Substitutions in a minibinder against a DUF4913 protein

A phenylalanine in a loop near the target's C-terminus lay in the middle of the modelled site, with a histidine and a proline to one side and a tryptophan and acidic helical residues to the other. The target was a DUF4913 domain-containing protein from Micrococcales. All structures and outcomes here were computed, so experiments might show something different.

Target sequence: MTDSFDFDSPEFEGEEQPTQEAPTQEAPTLFYGTVDEFVREHLRFKYRRTVGRPGRADLRWKAAWWESEEAISRLESIWRTWENARQDPIGLSDWWINHCDRQMAVLLSSTGPFAQSDDENKPGDPLPYAPPPAHFFEPERPA

Starting binder, 69 residues: MTEEQQVFSAVRDAFRRIFFAGKRAQAAGEDVPEEVRRAARAYIASVSDLTYFTEEEKESMRRFLREFT

This is the structural model for those sequences.
Amino acid sequence: MTDSFDFDSPEFEGEEQPTQEAPTQEAPTLFYGTVDEFVREHLRFKYRRTVGRPGRADLRWKAAWWESEEAISRLESIWRTWENARQDPIGLSDWWINHCDRQMAVLLSSTGPFAQSDDENKPGDPLPYAPPPAHFFEPERPA
Amino acid sequence: MTEEQQVFSAVRDAFRRIFFAGKRAQAAGEDVPEEVRRAARAYIASVSDLTYFTEEEKESMRRFLREFT
């Protein structure tokens, strides 16, 4: 390779991600390793909606949800609040009402991040899903 | 963090920078900037030489960036 790309150095800087403070206390053990695992194995089955042109409510969703920076951020919030909520007997009710429903209303909106999607499913099916590019999400567990 | 983990993180971070820069231009209805196009081409060429990745993973990374070249 005479024209190599240096993966260890930025060749250019896109827009920077929002600055985050490091956690100051031990994080609980996560049930899912990434937001992708949470969407793939949990959310898409627990929040079934008919989407696309056959849907009567004009709900929109994209199988490749990870193509939207907004959707990634909202879904990470749904996932991490679920991880916290599962530790408490009444936490899941709060999670449904105050986190999951609110974020999903935006995500499924015909004016939301997936407004241009033509992806569809049948009534009763899980939300459409397509895997992200290899290594797109970093596992949270140690190797 | 192991050296292998550092390589995976660097490769992923570079991929995501290029990918989202391309997606932001598309969302704005604009042409993909030349520097993004150049980075996508360089990334695609370099991925072929990575040793920690399967051919399926390499093709996945190439496929998703090809639209920005």
């Amino acid at each position: 390779m005479t024209d190599s790309f240096d993966f260890d150095s930025p060749e250019f800087e896109g827009e920077e991600q929002p600055t985050q403070e490091a956690p100051t206390q031990e994080a609980p053990t996560l049930f899912y390793g990434t937001v992708d695992e949470f969407v793939r194995e949990h959310l898409r089955f627990k929040y079934r909606r008919t989407v696309g042109r056959p849907g009567r409510a004009d709900l929109r969703w994209k199988a490749a949800w990870w193509e939207s920076e907004e959707a990634i951020s909202r879904l990470e919030s749904i996932w991490r609040t679920w991880e916290n909520a599962r530790q408490d007997p009444i936490g899941l009710s709060d999670w449904w009402i105050n986190h999951c429903d609110r974020q999903m209303a935006v995500l499924l909106s015909s004016t939301g991040p997936f407004a241009q999607s033509d992806d569809e499913n049948k009534p009763g099916d899980p939300l459409p899903y397509a895997p992200p590019p290899a290594h797109f999400f970093e596992p949270e567990r140690p190797a | 963090m192991t050296e292998e983990q550092q390589v995976f993180s660097a490769v992923r971070d570079a991929f995501r920078r290029i990918f989202f820069a391309g997606k932001r231009a598309q969302a704005a209805g604009e042409d993909v900037p030349e520097e993004v196009r150049r980075a996508a081409r360089a990334y695609i060429a370099s991925v072929s030489d990575l040793t920690y990745f399967t051919e399926e993973e390499k093709e996945s990374m190439r496929r998703f960036l090809r639209e920005f070249t």

The binder's first helix lay across that phenylalanine, target Phe136, and reached target Trp66, Glu67 and Glu69. Its third helix met the Pro133 to His135 stretch of the same loop, while its first and second helices touched the target's N-terminal Phe5, Phe7 and Phe12. Each step was made on the current lead, initially this design, and compared with it.

The first step changed binder arginine 12 to glutamine, arginine 16 to asparagine and leucine 50 to methionine. In helix 1, Arg12 had touched target His135 and Phe136 and paired with Glu138, and Arg16 had hydrogen-bonded to the Phe136 backbone. The loop residue Leu50 had touched target Phe7. Computed binding went down. In a shifted pose, Gln12 took over the backbone bond, Asn16 only rested against Phe136, and Met50 had no stable partner. The shorter side chains may have suited the target loop less well than the arginines.

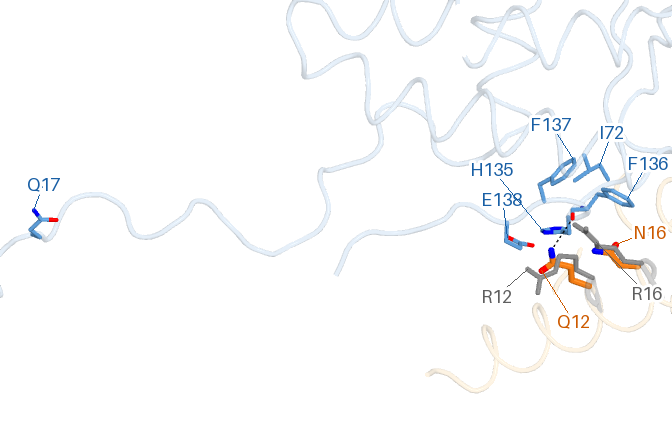
Arginine 12 to glutamine and arginine 16 to asparagine, with old side chains gray, new ones orange and target residues, including His135, Phe136 and Glu138, blue. These views use one predicted model apiece and draw its polar contacts as dashes; only those that persist from model to model count as bonds in the text.

Next came glutamine 5 to arginine, phenylalanine 20 to leucine and glutamate 35 to valine. In helix 1, Gln5 had been free and Phe20 had nestled against target Glu69, Ile72 and Phe136; Glu35 in helix 2 had touched target Phe12. The modelled interface deteriorated sharply. The binder moved, Arg5 grazed target Glu138, and Val35 lost contact. Leu20 kept the ring's neighbours and added target Glu67, so any cost there was probably one of fit.

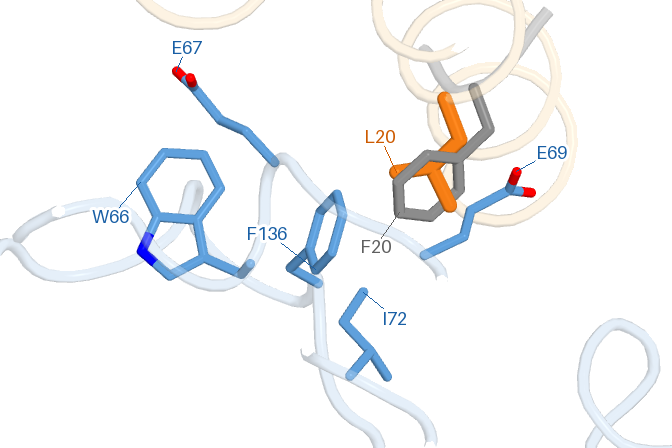
Phenylalanine 20 to leucine, beside target Glu67, Glu69, Ile72 and Phe136.

Lysine 23 to arginine altered a helix 1 residue that lay against target Glu67 in a salt bridge, close to the positive target Lys62. The substitution was predicted to be very harmful. Arg23 kept the bridge and the like-charged neighbour but no longer lay along Glu67, and binder Arg12 lost its pairing with target Glu138. The broader guanidinium group may have fitted poorly, though the contacts hardly explained so large a drop.

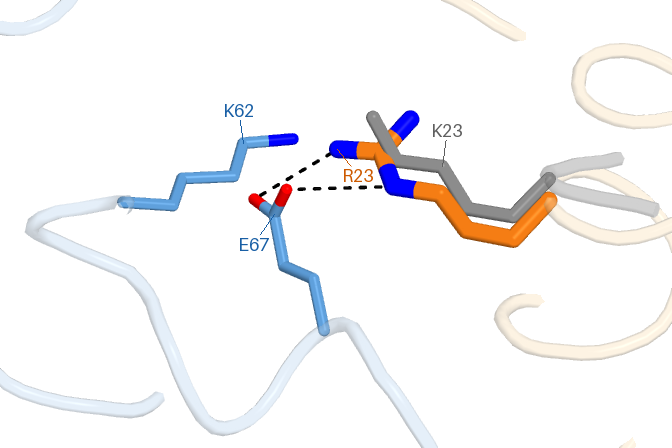
Lysine 23 to arginine, with target Lys62 and Glu67.

Phenylalanine 20 to methionine, made alone, replaced the ring beside target Glu69, Ile72 and Phe136. This design was inferior by the score. The pose changed, and Met20 gained target Glu67 but lost Ile72. A flexible chain probably filled this hollow less well than a flat phenyl ring.

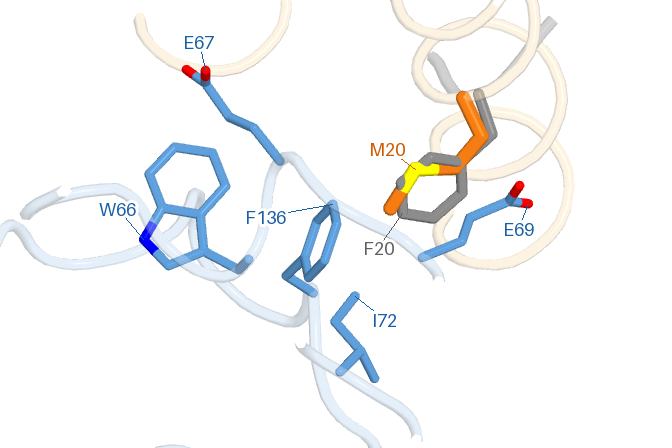
Phenylalanine 20 to methionine, among target Glu67, Glu69, Ile72 and Phe136.

The following step paired phenylalanine 20 to methionine with lysine 23 to aspartate, replacing both that ring and the binder's salt-bridge partner for target Glu67. Computed binding fell steeply, and the binder could not be placed reliably. An acid facing Glu67 plausibly added repulsion to the cost already seen with methionine.

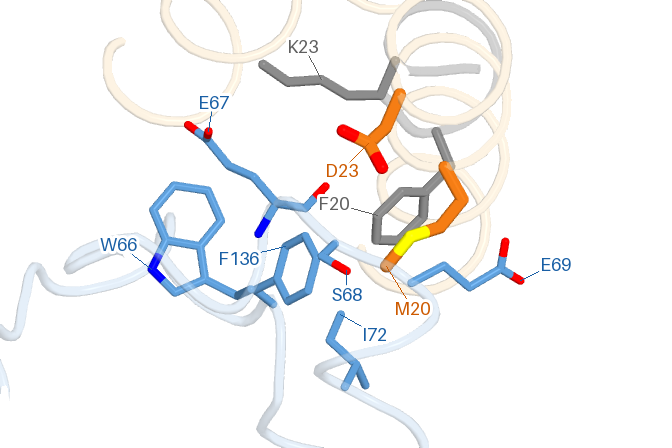
Phenylalanine 20 to methionine and lysine 23 to aspartate, with target Glu67, Glu69 and Phe136.

Phenylalanine 19 to threonine came with tyrosine 43 to methionine. Phe19 in helix 1 had touched target Trp66, Glu67 and Phe136, and Tyr43 in helix 2 had touched target Phe5 and Phe7. The pair was predicted to be harmful. Thr19 retained only Glu67, Met43 had no lasting contact, and the new pose brought the binder's own Glu67 near the target's Glu67. Lost aromatic surface at either position could have been responsible.

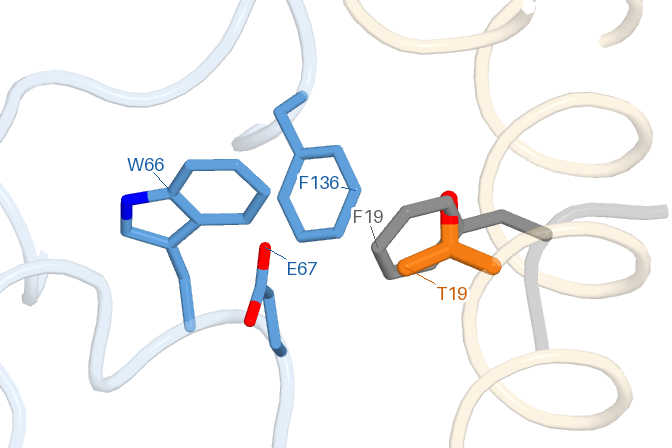
Phenylalanine 19 to threonine, with target Trp66, Glu67 and Phe136.

Phenylalanine 8 to tyrosine was combined with serine 60 to threonine. Phe8 in helix 1 had rested on target His135, and Ser60 in helix 3 had hydrogen-bonded to the backbone of target Ala134. Computed binding went up, and both substitutions entered the current lead. Tyr8 stayed on His135, while Thr60 traded the hydrogen bond for contact with target Pro133. As the pose shifted, binder Arg12 gained a hydrogen bond to the His135 backbone and contact with target Phe137. A closer fit to this loop may explain the gain, though neither substitution was isolated. Helix 1 also lost its hold on target Phe5 and Phe7, so the same loss in several earlier steps was unlikely to explain their results by itself.

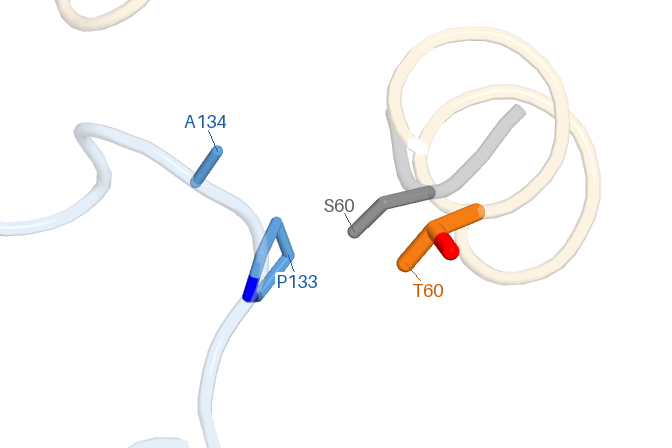
Serine 60 to threonine, beside target Pro133 and Ala134.

The next step made phenylalanine 15 to isoleucine, arginine 24 to aspartate and glutamate 57 to asparagine. In helix 1, Phe15 had touched target Pro133 and Phe136, and Arg24 had paired with target Glu69; Glu57 in helix 3 had touched target Ala134. The result was far inferior by the score, with no trustworthy arrangement of the complex. Removing the ring and facing Glu69 with an acid were both plausible causes.

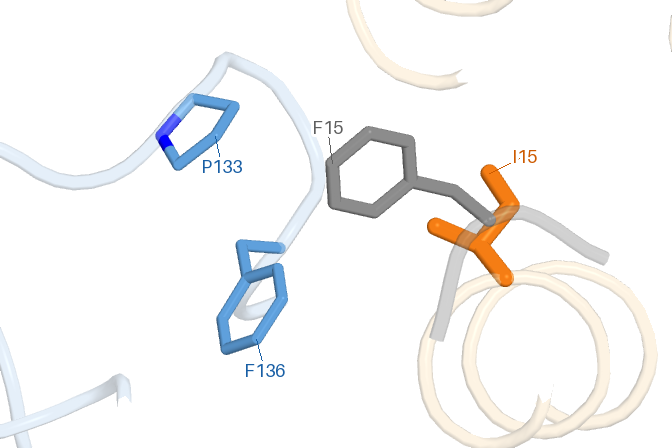
Phenylalanine 15 to isoleucine, with target Pro133 and Phe136.

Phenylalanine 53 to tyrosine added a hydroxyl to a binder loop residue lying against target His135. The modelled interface improved, and Tyr53 was carried forward. It kept the same partner, while binder Arg12 lost its packing against His135 and its salt bridge to target Glu138. A more polar ring edge may suit the histidine's surroundings, but the contacts showed no clear cause.

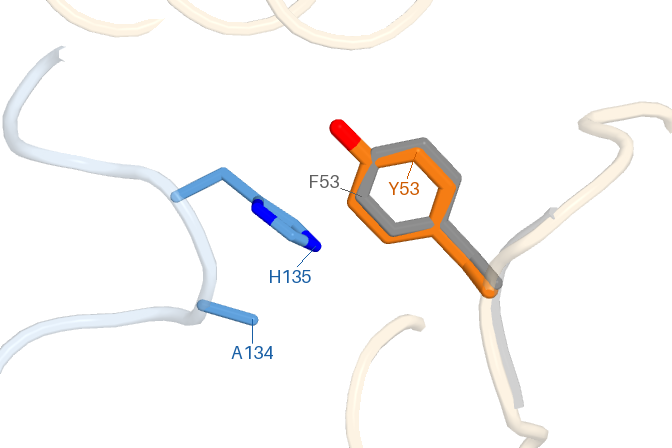
Phenylalanine 53 to tyrosine, beside target Ala134 and His135.

Phenylalanine 15 to tryptophan enlarged the ring that met target Pro133 and Phe136. Computed binding dropped. Trp15 kept those partners, so the indole may simply have been too bulky for the space. The salt bridge from binder Arg12 to target Glu138 returned, which, taken with the previous step, suggested that it was a poor guide to the outcome.

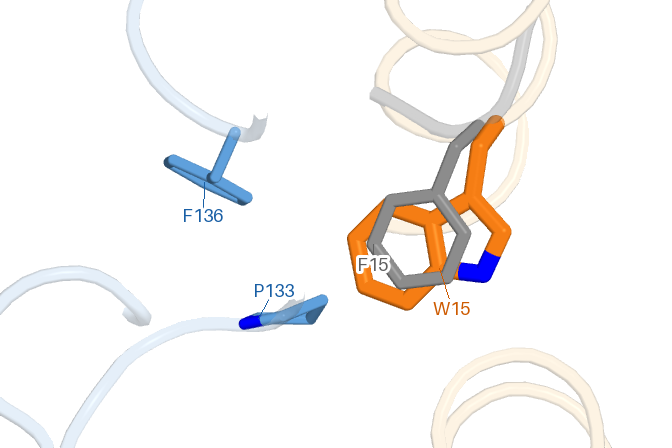
Phenylalanine 15 to tryptophan, with target Pro133 and Phe136.

Tyrosine 43 to phenylalanine, methionine 61 to leucine and binder glutamate 67 to proline were made together. Tyr43 by now had no stable partner; in helix 3, Met61 had only brushed target Pro133 and Glu67 had been free. The combination was predicted to be helpful and became the current lead. In the altered pose Phe43 met target Phe5, Leu61 still only brushed Pro133, and Pro67 stayed off the target. Dropping the hydroxyl may have favored contact between the nonpolar rings, but the helix 3 substitutions could also have contributed.

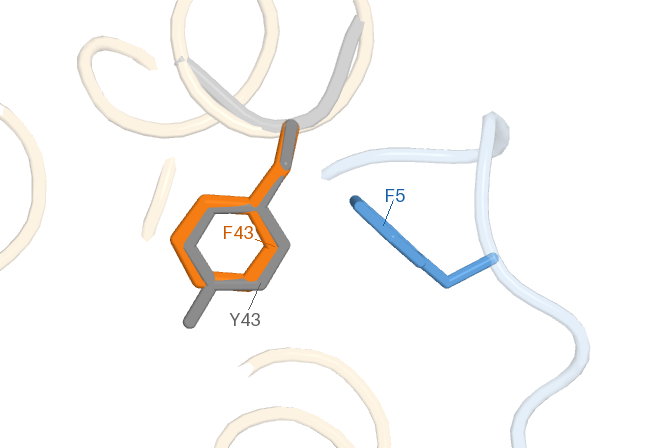
Tyrosine 43 to phenylalanine beside target Phe5, with the old binder laid onto the new pose.

Valine 11 to phenylalanine put a ring at a helix 1 position that had grazed target Phe7. The modelled interface deteriorated. Phe11 found no consistent partner and the binder moved, perhaps because the added bulk disturbed its own helix packing.

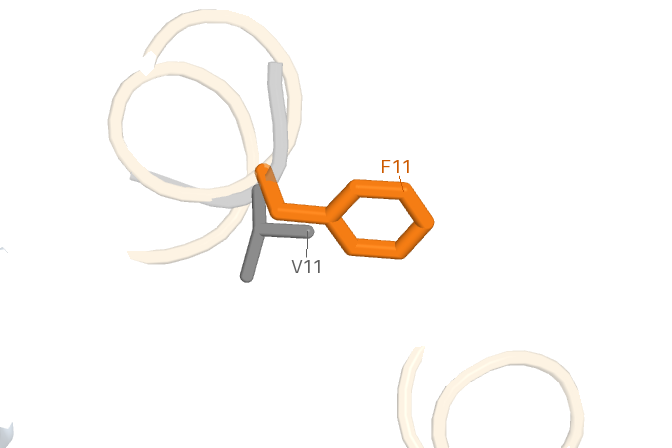
Valine 11 to phenylalanine, with no target residue close enough to be drawn.

Phenylalanine 19 to arginine changed the binder residue resting on target Trp66 and Glu67. Computed binding went down a long way, and no dependable pose emerged. Although arginine could in principle pair with the glutamate, the position seemed to need a nonpolar ring against the tryptophan, in keeping with the earlier threonine variant.

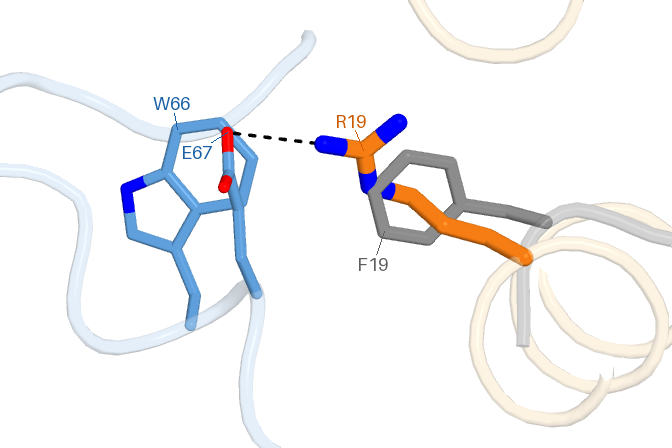
Phenylalanine 19 to arginine, with target Trp66 and Glu67.

Phenylalanine 20 to leucine was then tried with lysine 58 to arginine. In the current lead Phe20 touched target Glu67, Glu69, Ile72 and Phe136, while Lys58 in helix 3 had no regular partner. By the score, this was much inferior. The binder shifted, Leu20 lost Ile72 and Phe136, and Arg58 remained free. Leucine probably failed to fill the nonpolar part of the hollow.

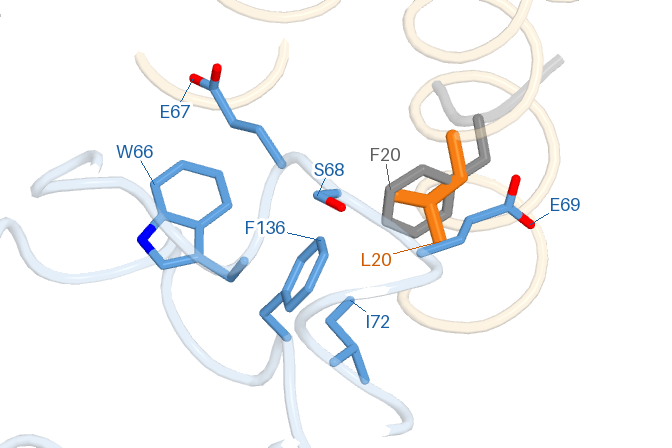
Phenylalanine 20 to leucine, among target Trp66, Glu67, Glu69, Ile72 and Phe136.

Another step joined tyrosine 8 to arginine with phenylalanine 20 to leucine, changing the rings on target His135 and in the hollow by target Ile72 and Phe136. It was predicted to be strongly harmful. Arg8 still touched His135, but Leu20 lost Phe136. In the new pose binder Arg12 lost its bond to the His135 backbone, although binder Glu57 gained a hydrogen bond to that histidine and binder Phe19 reached Phe136. Every Leu20 design had now fared very poorly, which implicated the leucine without isolating it.

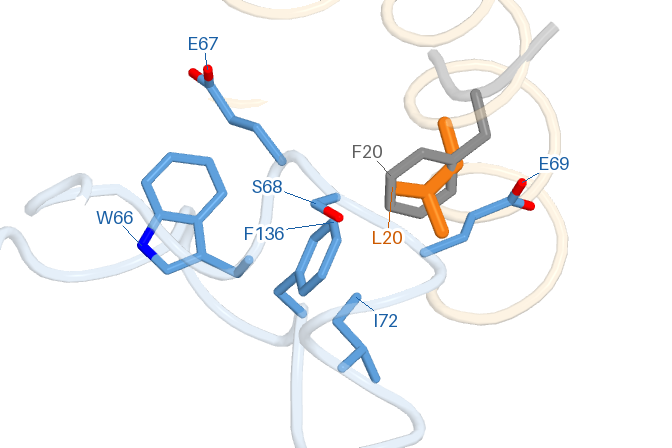
Phenylalanine 20 to leucine, with target Glu67, Ser68, Glu69, Ile72 and Phe136.

Alanine 10 to aspartate accompanied phenylalanine 20 to tryptophan. Ala10 in helix 1 had touched target Phe7, and Phe20 had occupied its usual hollow. The modelled interface deteriorated badly. The pose moved, Asp10 lost Phe7, and Trp20 kept target Glu69, Ile72 and Phe136 but not Glu67. An oversized ring, a charge beside a nonpolar partner, or both may have been at fault.

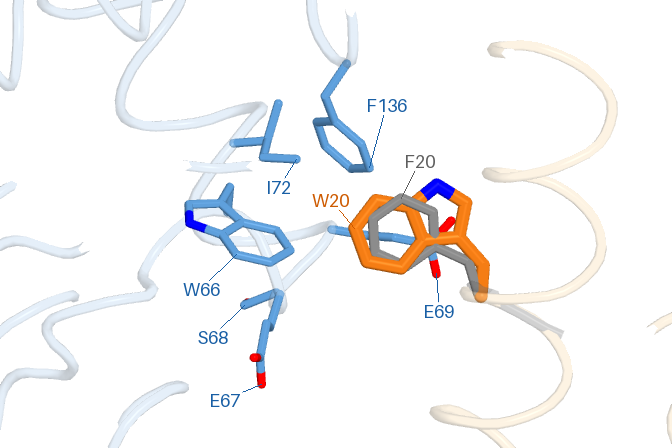
Phenylalanine 20 to tryptophan, among target Glu67, Glu69, Ile72 and Phe136.

Glutamate 57 to methionine removed a charge from the helix 3 residue touching target Ala134. Computed binding was about the same, and the current lead kept its glutamate. Met57 made the same contact, suggesting that the charge mattered little there.

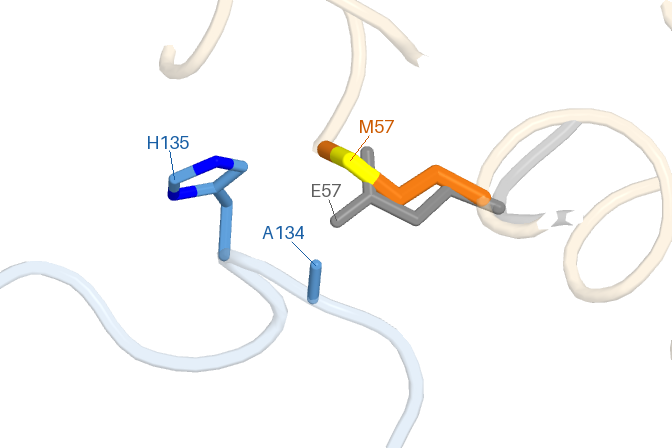
Glutamate 57 to methionine, beside target Ala134 and His135.

Valine 11 to isoleucine, arginine 12 to valine and phenylalanine 20 to histidine all fell in helix 1. Val11 had grazed target Phe7, Arg12 had bonded to the target His135 backbone and lain along Phe136 to Glu138, and Phe20 had met target Glu67, Glu69, Ile72 and Phe136. Computed binding dropped greatly. In a shifted pose, Ile11 was free and Val12 touched His135 and Phe136 without the hydrogen bond. His20 bonded to the target Trp66 backbone but left Ile72 and Phe136. That new bond apparently could not offset the losses at positions 12 and 20.

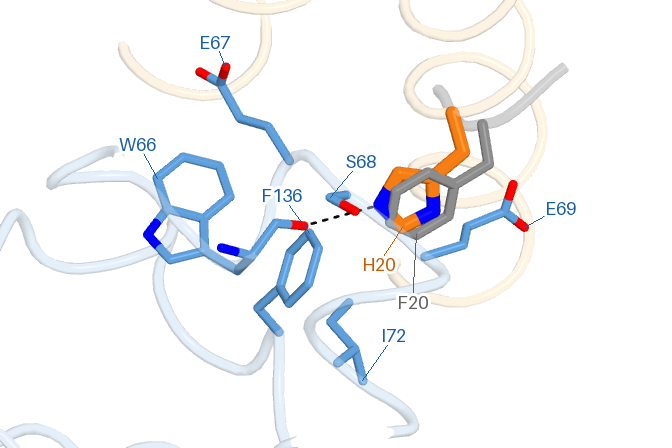
Phenylalanine 20 to histidine, with target Trp66, Glu67, Glu69, Ile72 and Phe136.

In helix 2, phenylalanine 43 to aspartate was paired with aspartate 49 to glutamate. Phe43 had touched target Phe5, whereas Asp49 had no stable partner. The design was inferior by the score. The binder moved and neither new residue held the target, so the lost ring contact was the likelier cause.

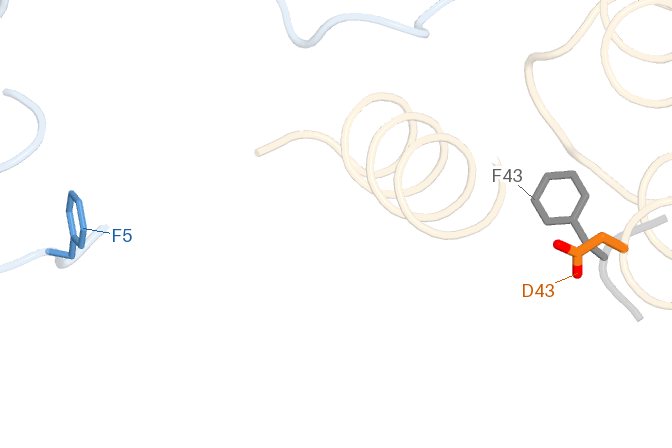
Phenylalanine 43 to aspartate, beside target Phe5.

The best design overall was the lead from the eleventh step, carrying Tyr8, Phe43, Tyr53, Thr60, Leu61 and Pro67. Its computed binding was far above that of the start, and its interface was predicted with confidence.

Final binder: MTEEQQVYSAVRDAFRRIFFAGKRAQAAGEDVPEEVRRAARAFIASVSDLTYYTEEEKETLRRFLRPFT

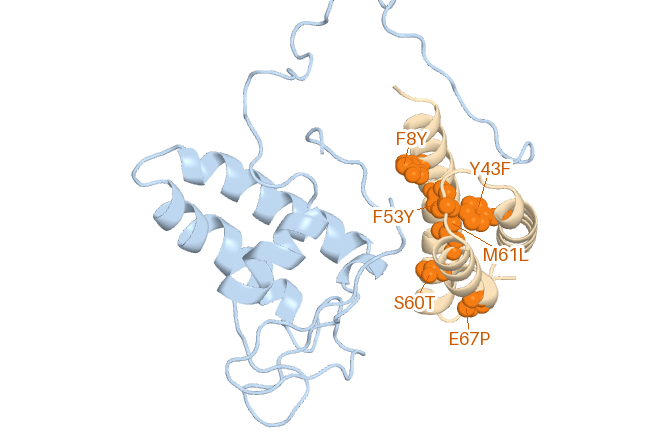
The whole final complex, with the target pale blue, the binder pale orange and side chains that differ from the start as orange spheres.

The predictions favored a binder whose first helix presented phenylalanines at positions 15, 19 and 20: Phe15 against target Pro133 and Phe136, Phe19 against target Trp66 and Glu67, and Phe20 reaching target Ile72 and Phe136. Around these they favored long basic side chains, with binder Arg12 and Arg16 bonding to the target loop's backbone, Lys23 pairing with target Glu67, and Arg24 with target Glu69, although the arginines were only changed alongside other residues. At the edges they favored Tyr53 against target His135 and, on the evidence of combined substitutions, Tyr8 on the same histidine, Thr60 by target Pro133 and Phe43 by target Phe5. Binder position 57 accepted either glutamate or methionine.

The predictions argued against exchanging the central phenylalanines for smaller, polar or larger side chains, against arginine at binder position 23 and a bulky ring at 11, and against acids facing the target's glutamates or its N-terminal phenylalanines.